# Editing a minibinder against a Bernardetia DUF1877 protein

The starting design is an 85-residue helical minibinder that rests its first and third helices against the target, a DUF1877 family protein from Bernardetia.

Target: MGIRAVYIAVTNEEMDRLENLSEKKLLKEVEKMEEKENYNKVNIDKMWDSLHFVLTEITASEPIEDNPLSEFVVGVYPILFEDEFVSFSPQEDVQKIAEALKKIDFTTYKASFKPKNLAKNKIYPNIWVDAEDDLFNEIKNSFDELMKFYLKNKHLNIIVSIY

Starting binder: EQEERRRRLIKKFLKNREKLNRVIEELLEEDEDLTEEERRELEMLKNPDESDSEEYFELLMLFVRVIKRVLLRRAFGRDEEEERR

Backbone model:
């Protein structure tokens, strides 16, 4: 159980097709992409809210406009509007996000990392008790995996599904 | 860069205007977390002055932020209900 974030890299042709689907069909297509191994994707599990908070000091549920670190985690534009969170970042925004990520040394966030702050801000998931270095390292691993995914796929569009 | 993002966003919402207006109406009726400024701007988005492209873009970006917030909070609500069971 839990809310997981999956990132799926798609070509412009695939993105155009998806954008022309009804929301019901679009959701089914995204669910298929999340389930099937043959799609170009990465899953950072439940770390999406904490990653957003470490990078921006704000929960992912308060996304920040025109902020590449916020858009890194939650995407730029929604493509579903009613039930499920599915957003996307067009290729040119993926490039901007990738360039911003190259300037980040994630280890610099460790000095200010206090699990009590995550708990105080009710950052998902609610595991932020007197934390060990293992919690920060788990967030860092998610950053590294997602950053690598953006850098590898900076010529593609990225769909963000948080479910 | 920003201009191309603006054009794609506007084109997407123009294609889906009926749906956009329905979603805006639901937000205005049901979402307690909207500020008065957000309510006013969402009302403006139902009948936008498309000739003022800067204002229209700003209204669409507000809508994008509000929708992302609402959908993520709904996911939290569903997860909390499952935990209580």
């Amino acid at each position: 159980m839990g809310i997981r974030a999956v990132y799926i890299a798609v070509t412009n042709e695939e993105m155009d097709r998806l954008e022309n689907l009804s929301e019901k069909k679009l959701l089914k297509e995204v669910e298929k992409m999340e389930e099937k191994e043959n799609y170009n994707k990465v899953n950072i599990d439940k770390m999406w809210d904490s990653l957003h908070f470490v990078l921006t000091e704000i929960t992912a549920s308060e996304p920040i406009e025109d902020n590449p670190l916020s858009e890194f985690v939650v995407g730029v534009y929604p493509i579903l509007f009613e039930d499920e969170f599915v957003s996307f970042s067009p290729q040119e925004d993926v490039q901007k996000i990738a360039e911003a990520l190259k300037k980040i040394d994630f280890t610099t966030y460790k000095a200010s990392f206090k699990p009590k702050n995550l708990a105080k801000n009710k950052i998902y998931p609610n595991i932020w008790v007197d934390a060990e270095d293992d919690l920060f390292n788990e967030i860092k691993n998610s950053f590294d995996e997602l950053m690598k995914f953006y850098l590898k796929n900076k010529h593609l569009n990225i769909i963000v599904s948080i479910y | 860069e920003q201009e191309e993002r603006r054009r794609r966003l506007i084109k997407k919402f123009l294609k889906n205007r009926e749906k956009l207006n329905r979603v805006i109406e639901e937000l205005l009726e049901e979402d307690e977390d909207l500020t008065e400024e957000e309510r006013r701007e969402l009302e403006m988005l139902k009948n936008p002055d498309e000739s003022d492209s800067e204002e229209y873009f700003e209204l669409l970006m507000l809508f994008v932020r509000v929708i992302k917030r609402v959908l993520l909070r709904r996911a939290f609500g569903r997860d909390e209900e499952e935990e209580r069971r």

Helix 1 lies along target Tyr77 and Phe81, while helix 3 reaches across Phe85 toward Trp48 and Ile3. Salt bridges to acidic target residues flank these patches.

All structures and binding changes here are computed predictions, not measurements. Each round edits the template, the best binder so far.

## Round 1: Arg65Tyr, Lys68Phe, Asp79His

Q: What happens when helix 3 takes three ring-bearing side chains?

A: Predicted binding is sharply reduced, and no reliable pose emerges. Binder Arg65 had paired with target Glu65, Asp79 had touched Ile3 and Tyr124, and Lys68 had hydrogen-bonded to the backbone of Gly75 and Val76. Phenylalanine cannot make those bonds, a plausible contributor. The template stays.

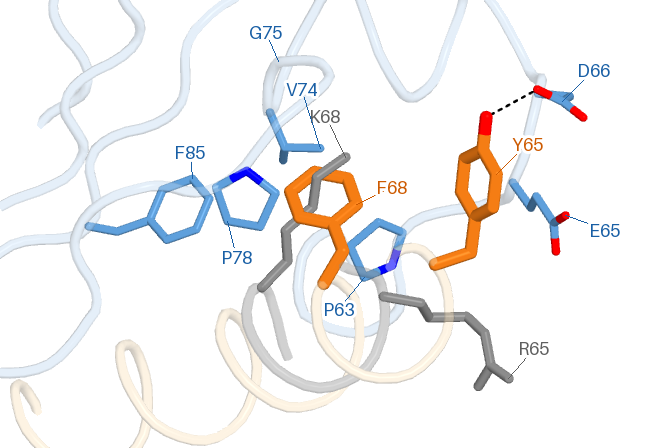
Lys68Phe and Arg65Tyr near target Glu65, Gly75 and Phe85, with old side chains gray, new ones orange and target residues blue. In every panel, a dashed line is a polar contact in that particular model; the text goes by what most predictions agree on, which may be fewer bonds.

## Round 2: Lys12Tyr, Arg65Ala

Q: How does the binder fare with one positive charge fewer on each contacting helix?

A: Predicted affinity increases. In helix 1, Lys12 only grazed target Glu19; tyrosine lies against Tyr77, Pro78 and Phe88 and hydrogen-bonds to the Pro78 backbone. That probably outweighs the salt bridge surrendered by Ala65, which still touches target Glu65. Both edits enter the template.

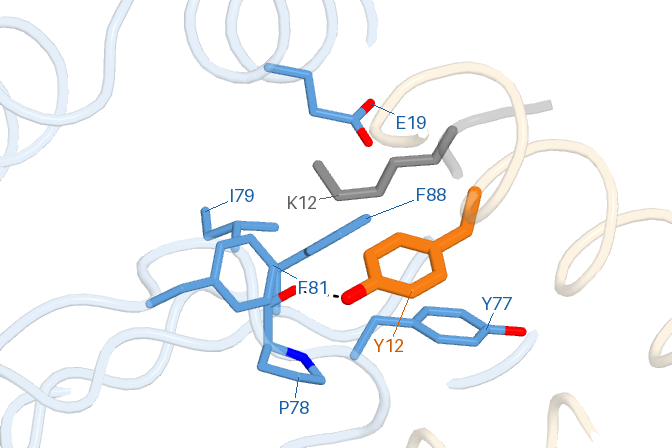
Lys12Tyr beside target Tyr77, Pro78 and Phe88.

## Round 3: Arg5Met, Leu71Glu, Phe76Lys

Q: What if one charged position turns greasy and two greasy ones turn charged?

A: The modelled interface deteriorates. Met5 touches target Tyr77 but forfeits arginine's salt bridges to Glu65, Asp66, Glu71 and Asp93. In helix 3, Glu71 loses target Phe81, and Lys76 gives up Ile3 while gaining partners including Asp49. These gains apparently fall short, and the edits are dropped.

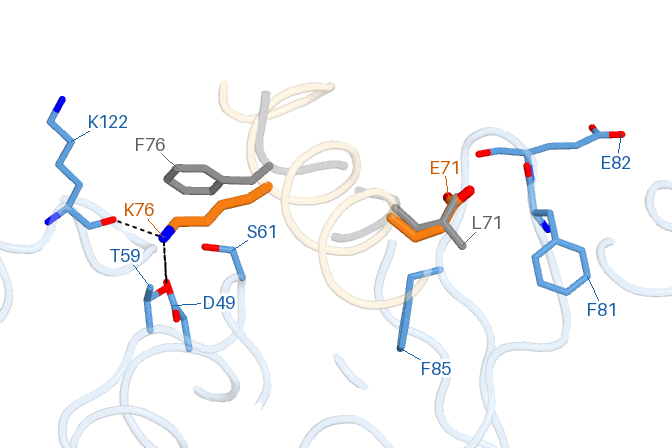
Phe76Lys and Leu71Glu near target Asp49, Phe81 and Phe85.

## Round 4: Arg8Asn, Leu72Ile

Q: What follows from shortening position 8 and moving the branch point at 72?

A: The pair is predicted to be advantageous. Asn8 hydrogen-bonds to target Glu92, giving up arginine's salt bridge to Asp93. Ile72 keeps target Ser61 and Phe85 but exchanges Pro63 and Val74 for Trp48, perhaps a better hydrophobic fit. Either edit could be responsible, and both are kept.

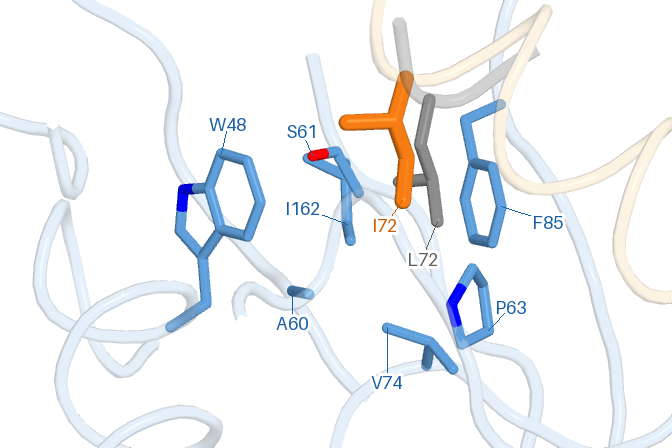
Leu72Ile among target Trp48, Ser61 and Phe85.

## Round 5: Gln2Glu, Arg5Gln, Arg69Lys

Q: How do these three polar exchanges play out?

A: This variant is predicted to bind more weakly. Position 2 goes from marginal contact to none that persists, and Lys69 preserves the bridge to target Glu62. The likelier cost is neutral Gln5, which abandons arginine's bridges to target Asp66, Glu71 and Asp93. The template is retained.

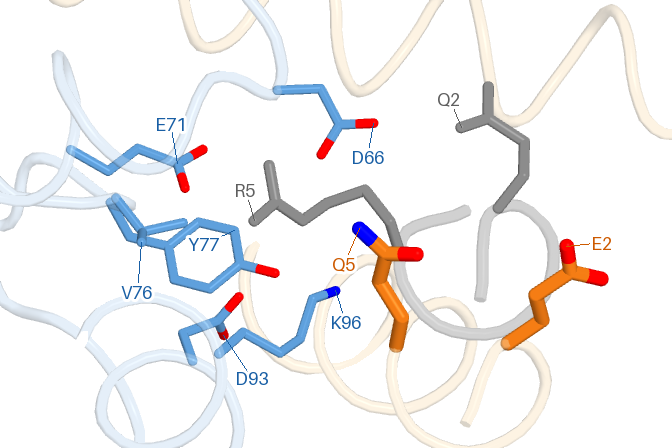
Arg5Gln and Gln2Glu near target Asp66, Glu71 and Asp93.

## Round 6: Leu9Phe, Arg74Tyr

Q: What does an extra aromatic ring on each contacting helix do?

A: Predicted affinity decreases steeply. Binder Leu9 had rested on target Tyr77, and Arg74 had hydrogen-bonded to the Glu82 backbone. With no trustworthy pose for the variant, the cause remains uncertain. Neither edit survives.

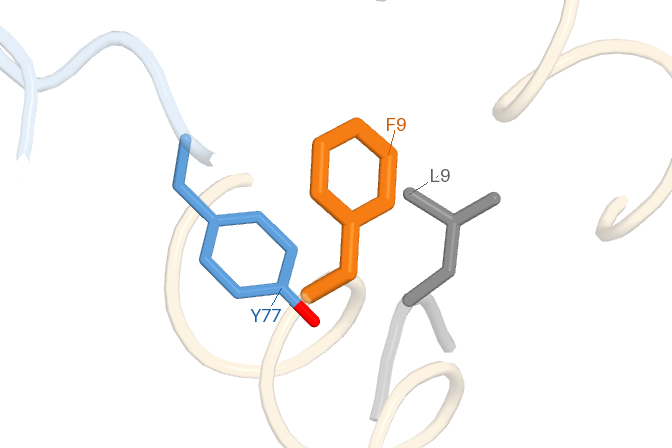
Leu9Phe beside target Tyr77.

## Round 7: Asn8Ser, Asn16Tyr, Asp79Glu

Q: What comes of replacing two asparagines in helix 1 and lengthening an acid in helix 3?

A: Predicted binding is improved. Position 8 switches its hydrogen bond from target Glu92 to Tyr77. Where Asn16 merely brushed target Phe81, tyrosine covers Ile79 and Phe81 and bonds to Glu19, using both ring and hydroxyl. Binder Glu79 keeps target Ile3 and reaches the Gly2 backbone. All three may help, and all join the template.

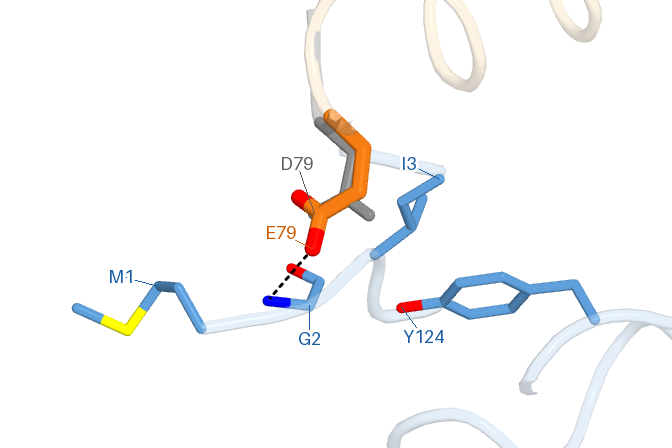
Asp79Glu beside target Gly2 and Ile3.

## Round 8: Ser8Arg, Leu9Val

Q: Suppose position 8 regains its arginine while its neighbour shrinks?

A: The combination is predicted to be severely damaging. Arg8 pairs with target Asp93 but approaches the like-charged Lys96. Val9 still touches target Tyr77, yet the hydrogen bonds to that residue from Ser8 and the binder backbone at 9 both disappear, probably loosening helix 1. The template stands.

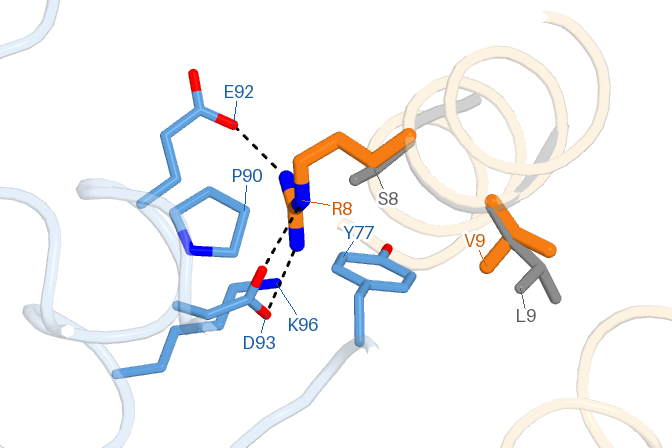
Ser8Arg and Leu9Val near target Tyr77, Asp93 and Lys96.

## Round 9: Arg39Lys, Phe57Ser, Val64Met

Q: What about one edit in helix 2 and two in helix 3?

A: The modelled interface deteriorates greatly. Positions 39 and 57 have no lasting target contact before or after. Met64 keeps target Glu65 and adds Tyr77, while binder residues 8 and 9 lose their bonds to that tyrosine. Methionine may intrude, or Phe57 may support the fold; the contacts cannot decide. All three are discarded.

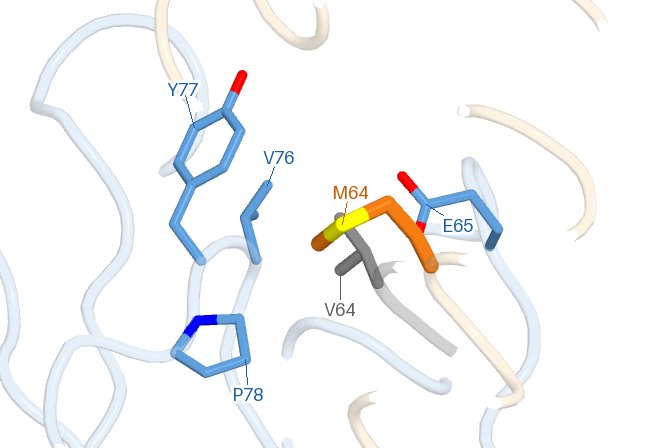
Val64Met near target Glu65 and Tyr77.

## Round 10: Leu9Lys, Lys68Ile

Q: What if a lysine appears in helix 1 and another leaves helix 3?

A: Predicted binding is heavily reduced, and the pose shifts. Lys9 touches target Val76 and Tyr77 without the former backbone bond. Ile68 moves toward target Trp48, losing lysine's Glu65 salt bridge and its bonds to the Gly75 and Val76 backbone, which likely positioned the helix. The template is unchanged.

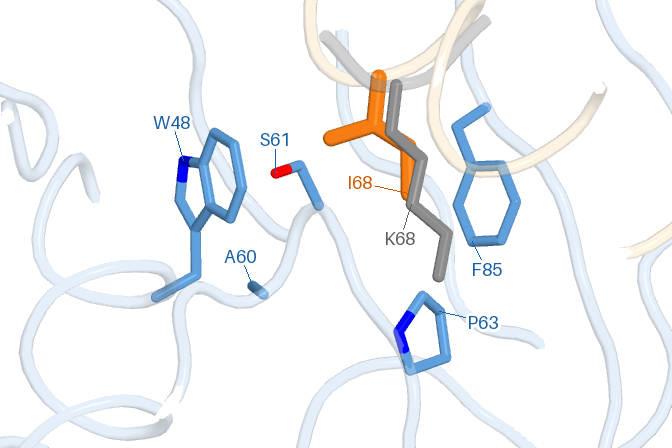
Lys68Ile near target Trp48, Ser61 and Phe85, with the old binder laid onto the new pose.

## Round 11: Val64Arg, Lys68Ile

Q: And if the same isoleucine comes with arginine one helical turn away?

A: The variant is predicted to bind far more weakly. Arg64 leaves target Glu65 to engage Glu71 and the Val76 backbone. Ile68 retains hydrophobic contacts but none of lysine's polar ones, and helix 1 loses its bonds to target Tyr77. A nearby charge seems no substitute, so the template holds.

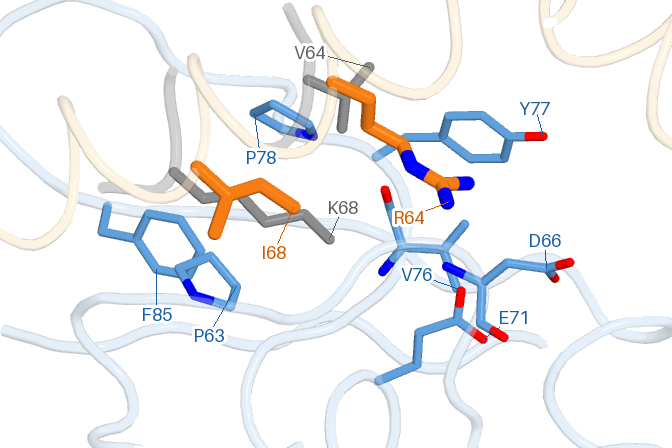
Lys68Ile and Val64Arg near target Glu71, Val76 and Phe85.

## Round 12: Met61Arg, Arg78Glu

Q: How does helix 3 respond to a new base at 61 and a charge reversal at 78?

A: Predicted affinity decreases. Position 61 trades contact with target Glu65 for a salt bridge to Asp66. Position 78 loses its Glu84 bridge and Asp83 backbone bond, and now faces target Asp83 with a like charge, probably a repulsion. The pair is set aside.

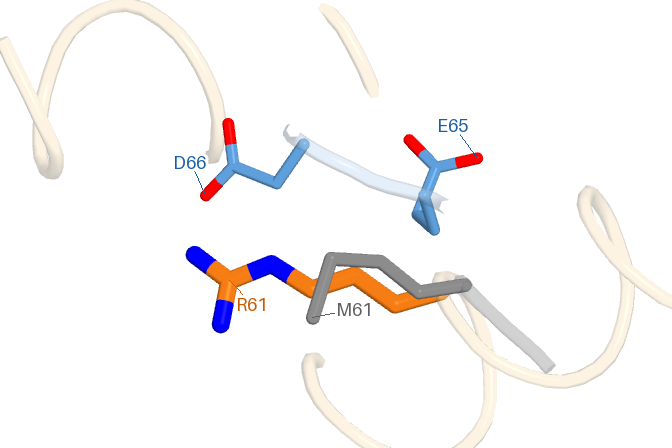
Met61Arg beside target Glu65 and Asp66.

## Round 13: Leu9Lys, Tyr16Lys, Arg73Lys

Q: What do three lysines bring to this acidic target?

A: They are predicted to be strongly damaging. Lys9 pairs with target Asp66 and Glu71 but loses the backbone bond to Tyr77. Lys16 bonds to the Glu19 backbone but releases target Ile79 and Phe81, and Lys73 drops the Glu62 bridge. Charge alone appears insufficient, and the template remains.

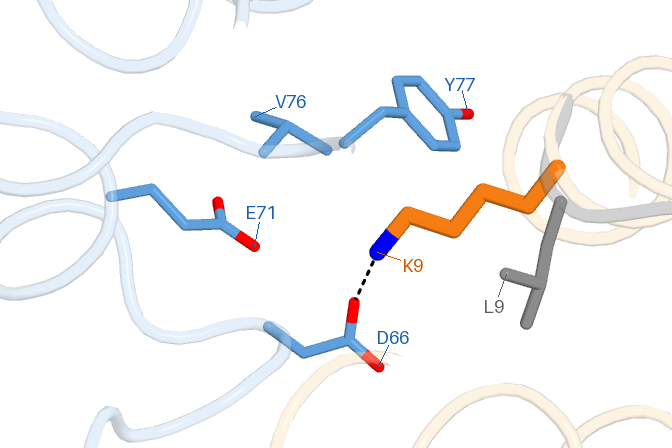
Leu9Lys near target Asp66, Glu71 and Tyr77.

## Round 14: Tyr12Arg, Arg69Lys, Phe76Ile

Q: What happens when two aromatics are replaced and Arg69 becomes lysine?

A: Predicted binding is greatly reduced. Arg12 pairs with target Glu19 but loses Pro78, Lys69 hardly reaches Glu62, and Ile76 keeps Ile3 and Trp48 but not Tyr124. The flat rings probably fit these surfaces better. None of the edits is adopted.

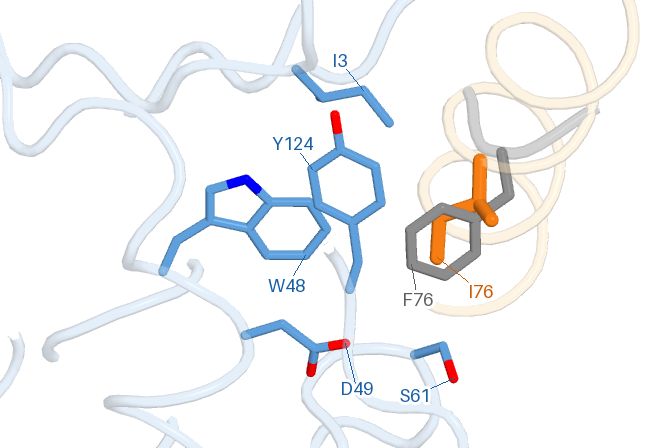
Phe76Ile among target Ile3, Trp48 and Tyr124.

## Round 15: Ser8Arg, Tyr12Arg

Q: How do two arginines on one face of helix 1 fare?

A: Predicted affinity decreases sharply. Arg8 and Arg12 form salt bridges to target Glu92 and Glu19, but serine's bond to Tyr77 and tyrosine's hold on Tyr77 and Pro78 vanish. Exposed ion pairs apparently cannot replace that close fit. The template carries on.

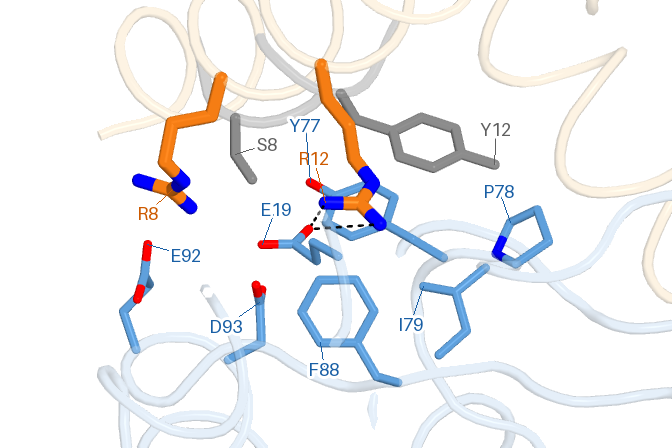
Tyr12Arg and Ser8Arg near target Glu19, Tyr77 and Glu92.

## Round 16: Lys15Arg, Glu79Lys

Q: What if one basic residue lengthens and an acid turns basic?

A: The modelled interface deteriorates. Arg15 turns simple contact with target Glu19 into salt bridges to Asp16 and Glu19. Lys79 touches target Ile3 and Tyr163 but forfeits the Gly2 backbone bond, possibly the greater effect. The template is kept.

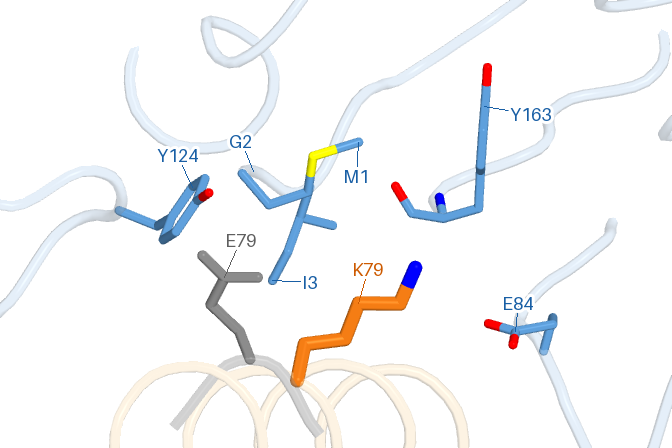
Glu79Lys near target Gly2, Ile3 and Tyr163.

## What this target wants

The best design comes from round 7 and is predicted to bind far more tightly than the start, with a confidently modelled interface. It carries Arg8Ser, Lys12Tyr, Asn16Tyr, Arg65Ala, Leu72Ile and Asp79Glu.

Final binder: EQEERRRSLIKYFLKYREKLNRVIEELLEEDEDLTEEERRELEMLKNPDESDSEEYFELLMLFVAVIKRVLIRRAFGREEEEERR

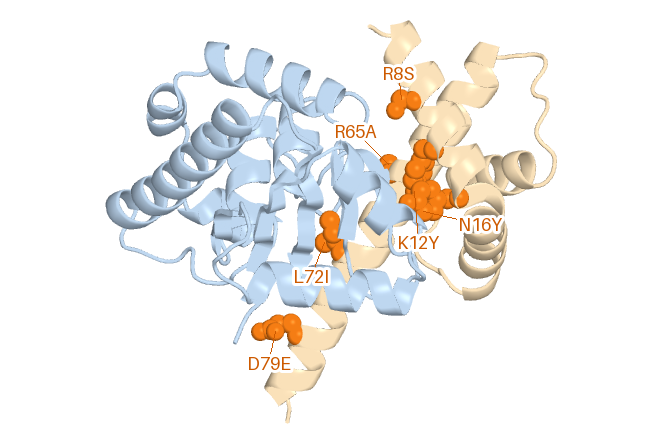
The final complex, with the target pale blue, the binder pale orange and side chains that differ from the start as orange spheres.

Since edits always came in groups, individual preferences are inferences. On helix 1, the predictions favor a small hydrogen-bonding residue at 8, leucine at 9 and tyrosines at 12 and 16, covering the target from Tyr77 to Phe81. Arg5 suits the acidic cluster nearby.

On helix 3, they favor Lys68 against the target's Gly75 and Val76 backbone, and hydrophobic Leu71, Ile72 and Phe76 over Phe85, Trp48 and Ile3. At the margins, binder arginines 69, 73 and 78 meet target acids, while Glu79 reaches target Gly2.

The predictions argue against replacing Leu9 or Lys68, putting an acid near target Asp83, and trading aromatic packing or the hydrogen bonds to target Tyr77 for extra salt bridges.